Researcher: The target is a STAS/SEC14 domain-containing protein from Bacteroidota.

Target sequence: MKNNLLYKIKKDSKGDYLYIKSDDIITLESKINLLESFKNNKALPRNLRIFDSAGSSKLSFTLSGVRELMKKATEVTEEFDSIKYAIILNTALYVAYVIFAETITANSKFSIKVFSTLKAAKIWLEK

Starting nanobody, numbered sequentially along the chain: QVQLVESGGGLVQAGGSLRLSCAASGRSIRLFGMGWFRQAPGKEREIVGAIRLADDKTYYADSVRGRVTISRDYAQNTVYLQMNSLKPEDTAVYYCAATSWYYDNVPTEPEEYEYWGQGTQVTVSS

Computed backbone of the complex, before any changes:
């Protein structure tokens, strides 16, 4: 039986947060499965903080896929008080994808932001 | 950052029962997947059973299915392995293990576990 690794629960001075090490190629299916999995773990904090280390990863989907993904993210967030999703990306095209995601979720409890450094992402997650 | 201490091992007659305990300290077991492994002399460490505490999903190895049950007590931060109808083949050192990685199913491989107890000897006489 093959188990898919989804995330690691880590702790900082503010409590528990999720660490995600993204693969070299990120599929829409993998991110949908990740988001859906948050509903299945009742031990997760209701103010969920997520650090996704994507780096130079490639996205295998388009802006229409980003829209679908953000629809799922806002749906999942209904079971939480808030979700903050910090993603480290170095690729200009995919930075634009995350800015689009931020725009279409601006009125929801789901927040996503892109960062180029670990330090900046952690500062935002600790606010 | 979590420490695990097993207890409850010992000598038992075939057909008897034992309950092993795994007391955790440092962090709540709610944040972990927990597993029981065993290692007989000259053999590799093998899964006995495991539980994903987020939703109490369990796995039991075929060799023990129907004879073991994993339970937990959050107030004592402890996981238990109830073993019934014990056989001489169950003789081994039993280890409790924990992982902070969350999987879409219950992890069954030793490499998936980060924290390990010292082990407790179970000996089943014929």
């Amino acid at each position: 039986m093959k188990n898919n690794l989804l995330y690691k629960i880590k702790k900082d001075s503010k409590g528990d947060y999720l660490y995600i090490k993204s693969d070299d190629i990120i599929t829409l299916e993998s991110k949908i499965n990740l988001l859906e999995s948050f509903k299945n773990n009742k031990a997760l904090p209701r103010n969920l903080r997520i650090f996704d280390s994507a780096g130079s990863s490639k996205l295998s989907f388009t802006l229409s896929g980003v829209r679908e993904l953000m629809k799922k993210a806002t749906e999942v967030t209904e079971e939480f008080d808030s979700i903050k999703y910090a993603i480290i990306l170095n690729t200009a095209l995919y930075v634009a994808y995350v800015i689009f995601a931020e725009t279409i979720t601006a009125n929801s409890k789901f927040s996503i932001k892109v960062f180029s450094t670990l330090k900046a992402a952690k500062i935002w997650l600790e606010k | 950052q979590v420490q695990l201490v097993e207890s409850g091992g010992g000598l038992v007659q075939a057909g008897g029962s034992l309950r092993l305990s795994c007391a955790a300290s440092g962090r709540s077991i709610r944040l972990f997947g927990m597993g029981w492994f065993r290692q007989a002399p000259g053999k590799e460490r093998e899964i006995v059973g495991a539980i994903r505490l987020a939703d109490d999903k369990t796995y039991y190895a075929d060799s023990v299915r129907g004879r073991v049950t994993i339970s937990r007590d959050y107030a004592q931060n402890t996981v238990y392995l109830q073993m019934n109808s014990l056989k001489p083949e169950d003789t081994a050192v039993y280890y409790c293990a924990a992982t902070s990685w969350y999987y879409d199913n219950v992890p069954t491989e030793p490499e998936e576990y980060e924290y390990w107890g010292q082990g407790t000897q179970v000996t089943v006489s014929s």

Modeller: Every structure here is a computational estimate rather than a measurement, as is every gain, loss or neutral effect.

Researcher: What does S100T+E112N do in the nanobody's CDR3?

Modeller: The pair is predicted to be neutral. The starting design has no reliable placement on the target, so there are no earlier contacts to compare. In the variant, T100 rests against target K8 and pairs its backbone with target I9, while N112 makes no consistent contact. That brings no overall improvement, and the starting design remains the current lead.

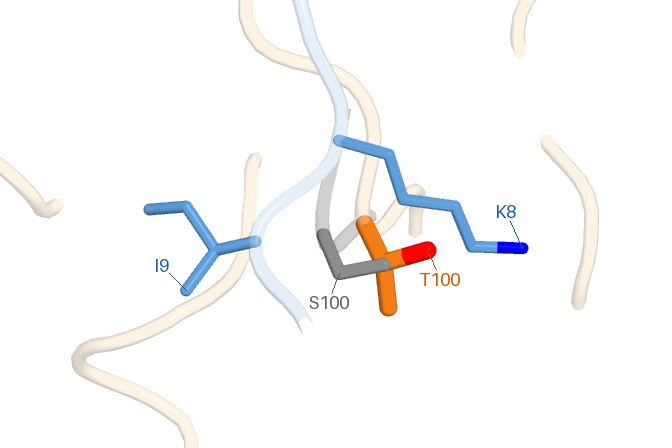
S100T beside target K8 and I9, with the old side chain in gray, the new one in orange and target residues in blue. In every panel, a dashed line is a polar contact in that particular model; the text goes by what most predictions agree on, which may be fewer bonds.

Researcher: And Y103V, also in CDR3?

Modeller: Predicted binding is essentially unchanged. A large aromatic side chain becomes a small branched one, but neither design settles into a dependable position, so the tie says little about what position 103 prefers. The substitution is not kept.

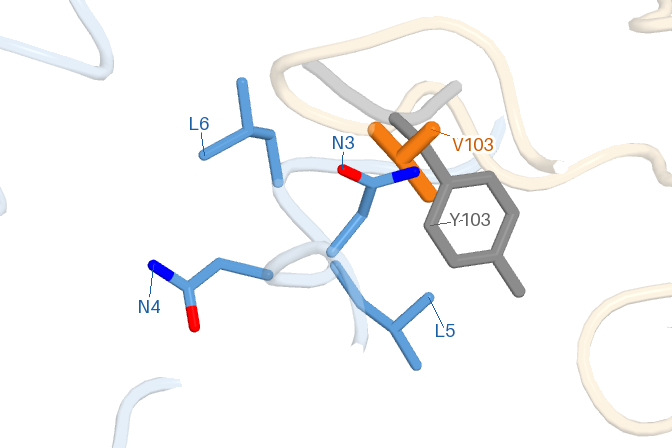
Y103V with target N3, N4, L5 and L6.

Researcher: What about D104I, next along the loop?

Modeller: It is predicted to make no real difference. Where the aspartate had no definable contacts, I104 forms a main-chain hydrogen bond with target N4 and lies against target N4, L6 and N33. The contacts don't explain why no gain follows. The starting design stays.

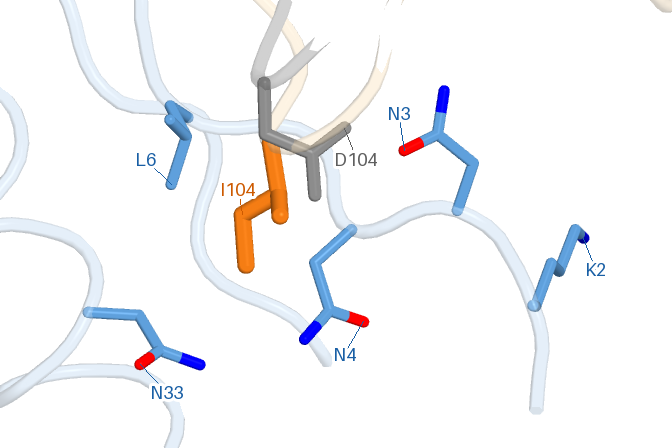
D104I among target K2, N3, N4, L6 and N33.

Researcher: How does W101L in CDR3 fare?

Modeller: It is predicted to boost binding greatly. The nanobody now docks in a defined way, with L101 against target L5 and K8. Leucine suits both another leucine and the hydrocarbon stem of a lysine. Tryptophan may have been too bulky to let the loop lie along this stretch, though that is an inference without a trustworthy starting complex. W101L becomes the current lead.

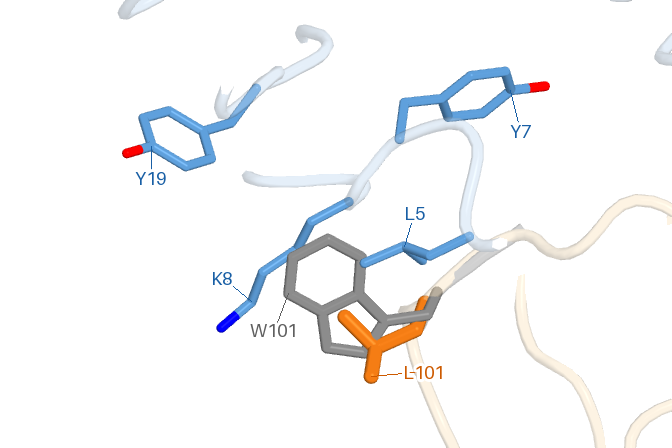
W101L near target L5, Y7, K8 and Y19.

Researcher: What happens with L53P in CDR2?

Modeller: That is a clear predicted gain. L53 had no lasting contact, and P53 only grazes target N41 and A43. More changes around it: binder A54 now rests on target K42, and binder R30 gains a salt bridge to target D16 and a hydrogen bond to the backbone of target A43. Proline restricts the backbone, so it may shape CDR2 in a way that seats its neighbours better. L53P joins the current lead.

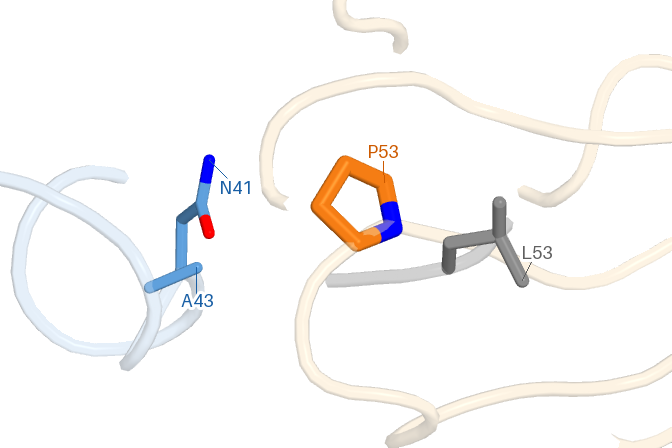
L53P beside target N41 and A43.

Researcher: And D104Q+V106I in CDR3?

Modeller: The variant is predicted to bind better. Q104 keeps the aspartate's backbone pairing and packing with target N4. It gives up the other hydrogen bonds to N4 and the contact with target L6, but hydrogen-bonds to target N33, which a longer, neutral amide is well suited to reach. V106 had a backbone hydrogen bond to target N3; I106 merely brushes it, and binder N105 now makes such a bond. Binder R30 loses its salt bridge to target D16, and binder S100 its packing against target I9. Neither substitution can be credited alone, and both go into the current lead.

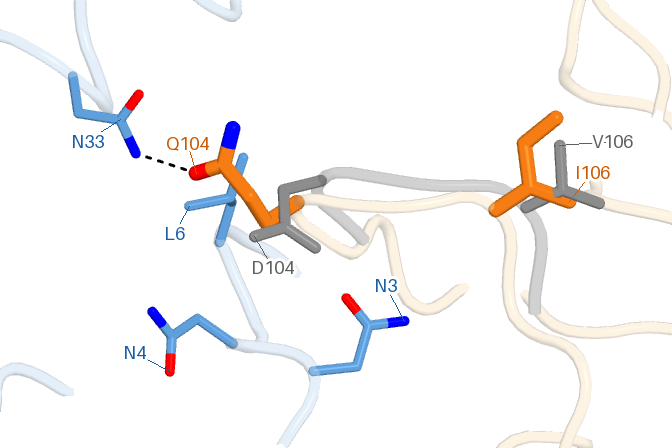
D104Q+V106I with target N3, N4, L6 and N33.

Researcher: What does A54L+P107E do, across CDR2 and CDR3?

Modeller: It is predicted to be strongly deleterious. A54 sat against target K42 and A43, and P107 lightly touched target N3, but the variant has no reliable placement at all. Leucine might crowd a spot that fits alanine, or losing proline might loosen CDR3. The pair is dropped.

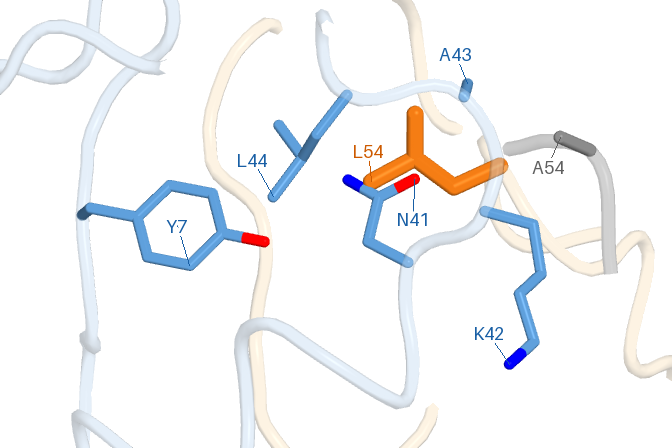
A54L, with the variant laid onto the earlier design's pose, near target Y7, N41, K42, A43 and L44.

Researcher: What about Y103N in CDR3?

Modeller: The prediction is a large loss. In the current lead, Y103 lies against target N3 and L5; with asparagine, the docking becomes uncertain. A short polar side chain probably cannot replace the ring's broad surface against that leucine. Tyrosine stays.

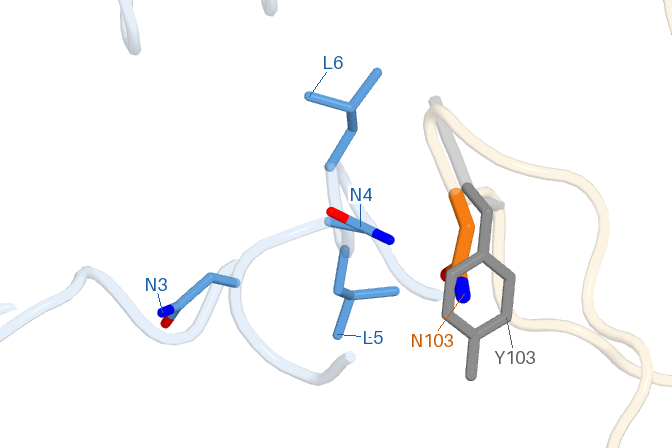
Y103N with target N3, N4, L5 and L6.

Researcher: And its neighbour, with Y102R?

Modeller: Predicted binding is much worse. Y102 pairs its backbone with target L6 and Y7 and nestles against L6, Y7 and N41. R102 keeps the pairing and the Y7 contact, but trades L6 and N41 for target I9. Binder L31 loses target I9 and A43, and binder A54 loses A43. New CDR2 contacts, including a salt bridge from binder D56 to target K42, evidently don't compensate. A flexible, charged side chain seems a poor replacement for the ring, and it is not kept.

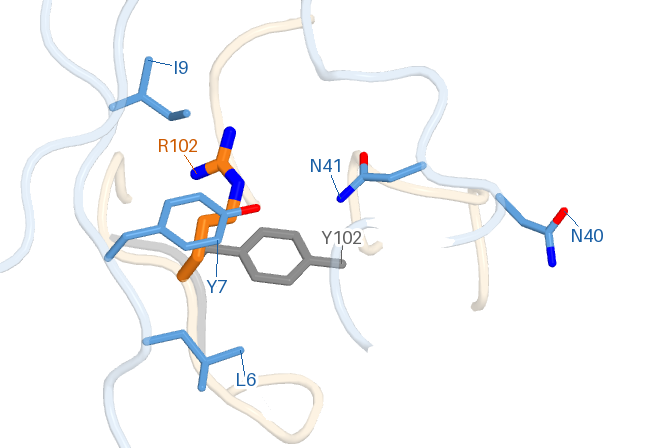
Y102R among target L6, Y7, I9, N40 and N41.

Researcher: How does L31F in CDR1 turn out?

Modeller: It is predicted to diminish binding sharply. L31 fits among target I9, D16, A43 and L44, whereas F31 only skims the first three. Binder R27, A54 and Y102 also lose packing against target K11, A43 and N41, respectively, despite a few new contacts elsewhere. The ring may be too large or rigid for this recess. The current lead keeps leucine.

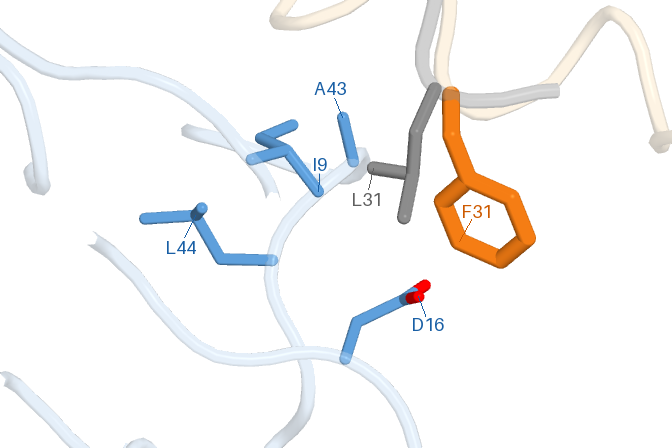
L31F with target I9, D16, A43 and L44.

Researcher: What about L31V+A54D, in CDR1 and CDR2?

Modeller: That is a clear predicted loss. Of the leucine's partners, V31 retains only target I9. D54 lies against target N41 instead of K42 and A43, and forms no salt bridge with the lysine. Valine may underfill the recess, which alongside the phenylalanine result suggests that shape matters as well as hydrophobicity. The aspartate could share the blame, and neither is carried forward.

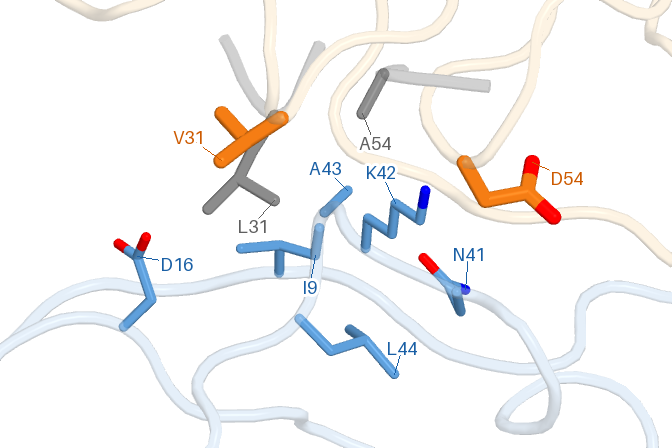
L31V+A54D near target I9, D16, N41, K42, A43 and L44.

Researcher: And L101V+Y102N in CDR3?

Modeller: The pair is predicted to bind far worse. V101 still touches target L5 and K8, as leucine did. N102 preserves the backbone pairing with target L6 and Y7, but of the tyrosine's packing partners it keeps only Y7. As with arginine, the main-chain bonds survive while target L6 and N41 lose their cover. That points toward the missing ring, although a cost from valine cannot be excluded. The current lead stands.

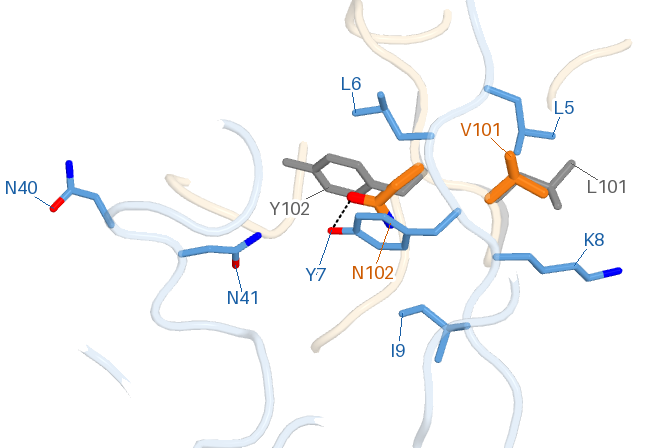
L101V+Y102N with target L5, L6, Y7, K8, I9, N40 and N41.

Researcher: What does R27I+D55N do, in CDR1 and CDR2?

Modeller: It is predicted to be deleterious. R27 forms a salt bridge with target D16 and lies along target K11, despite their like charges. I27 holds on to neither, while position 55 just grazes target N40 before and after. Binder L31 also loses target I9. The missing salt bridge is a plausible cause, though the substitutions aren't separated. Both are discarded.

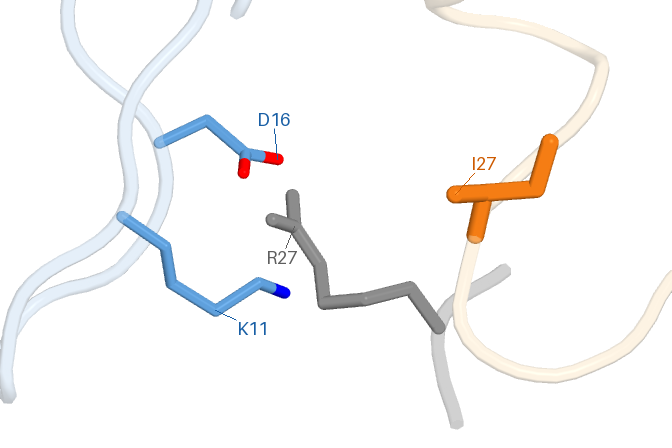
R27I beside target K11 and D16.

Researcher: How about Y103G in CDR3?

Modeller: Predicted binding falls steeply. The tyrosine's contacts with target N3 and L5 give way to an unsettled complex. Glycine adds flexibility, but since asparagine had the same effect, the lost ring is the simpler explanation. The earlier tie with valine came in a design that had no defined docking to lose. Y103 is retained.

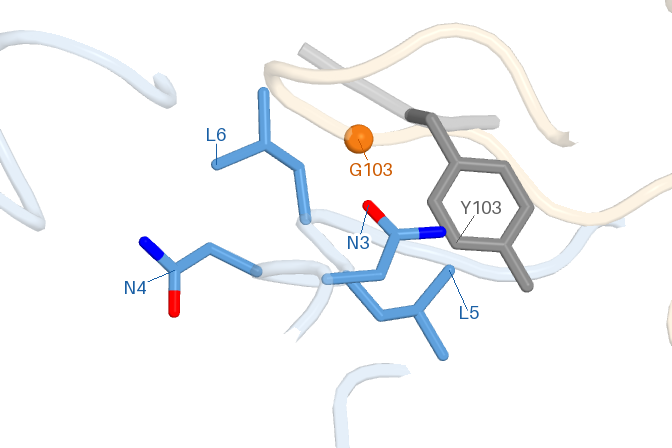
Y103G with target N3, N4, L5 and L6.

Researcher: And R27L+P107Q, in CDR1 and CDR3?

Modeller: Together they give a large predicted loss. L27, like isoleucine, lacks the arginine's contacts with target K11 and D16, while Q107 brushes target N3 much as proline did. Binder L31 again loses target I9, and binder Q104 loses its bond to target N33. A hydrophobic side chain cannot supply the charge pairing at 27, but proline's rigidity may matter too. The current lead is unchanged.

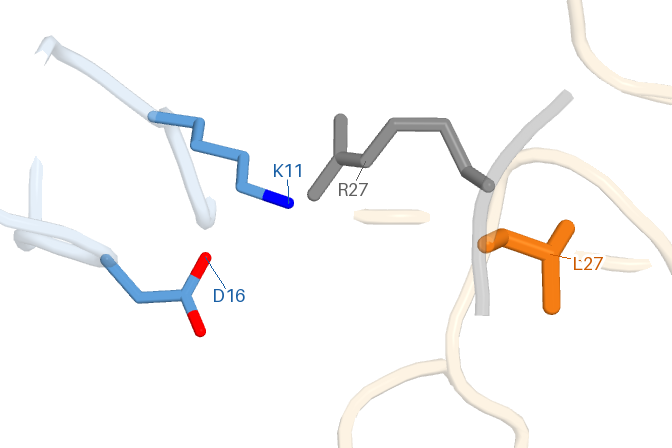
R27L beside target K11 and D16.

Researcher: What happens with P53L+N105R, in CDR2 and CDR3?

Modeller: The variant is predicted to bind much worse. Restoring L53 removes the proline's light touch on target N41 and A43, and binder A54 shifts from A43 toward N41. R105 lacks the asparagine's backbone hydrogen bond to target N3 and only skims target N4. Undoing an earlier gain probably accounts for some of this, leaving arginine's share unclear. Neither is adopted.

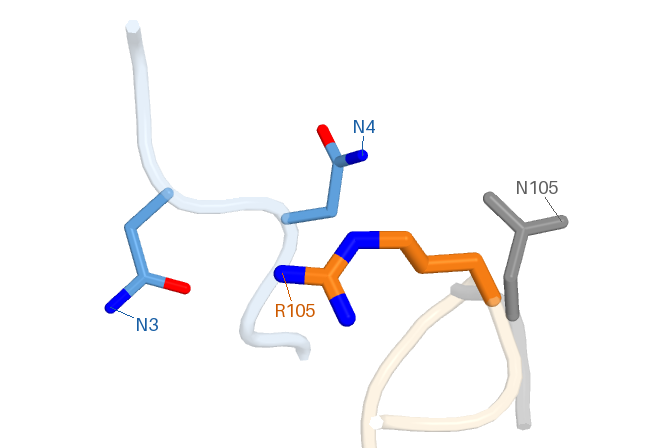
N105R near target N3 and N4.

Researcher: And P107F in CDR3?

Modeller: It is predicted to diminish binding greatly. P107 only just reached target N3, and F107 has no consistent contact. Binder N105 and E112 both lose their hydrogen bonds to N3, though binder Q104 gains contact with target L6. Proline probably holds the loop in shape for its neighbours, which fits the losses in the variants carrying glutamate or glutamine here. It stays.

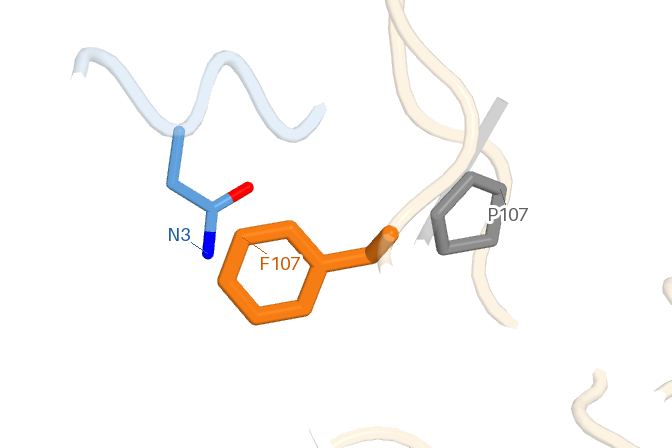
P107F near target N3.

Researcher: Which design is best overall?

Modeller: The one with W101L+L53P+D104Q+V106I. It is predicted to bind far better than the start, with a confidently modelled interface.

Final sequence: QVQLVESGGGLVQAGGSLRLSCAASGRSIRLFGMGWFRQAPGKEREIVGAIRPADDKTYYADSVRGRVTISRDYAQNTVYLQMNSLKPEDTAVYYCAATSLYYQNIPTEPEEYEYWGQGTQVTVSS

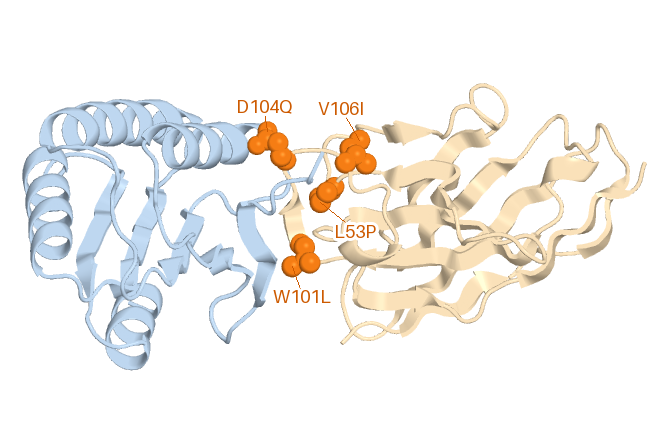
The whole final complex, with the target in pale blue, the binder in pale orange and the side chains that differ from the start as orange spheres.

Researcher: So what does this target want from a binder?

Modeller: The predictions favor a CDR3 that runs along target N3 to I9, with binder S100, Y102 and Q104 pairing backbone to backbone with target I9, L6 and Y7, and N4, respectively. Side chains must fit as well: leucine at 101 against target L5 and K8, and tyrosines at 102 and 103 covering target L6, Y7 and N41, and N3 and L5. Polar contacts complete this stretch, from binder Q104 to target N33, binder N105 and E112 to target N3, and binder E114 to target K8.

Beyond CDR3, they favor leucine at 31 in the recess by target I9 and L44, arginine at 27 opposite target D16, and binder R30 reaching the backbone of target A43. A small residue at 54 also seems preferred, though it never changes alone. Prolines at 53 and 107 appear valuable for loop shape despite little direct contact. The predictions disfavor tryptophan at 101, phenylalanine at 31, replacing either tyrosine with the small or polar residues tried, and giving up those prolines or, less certainly, the charge at 27.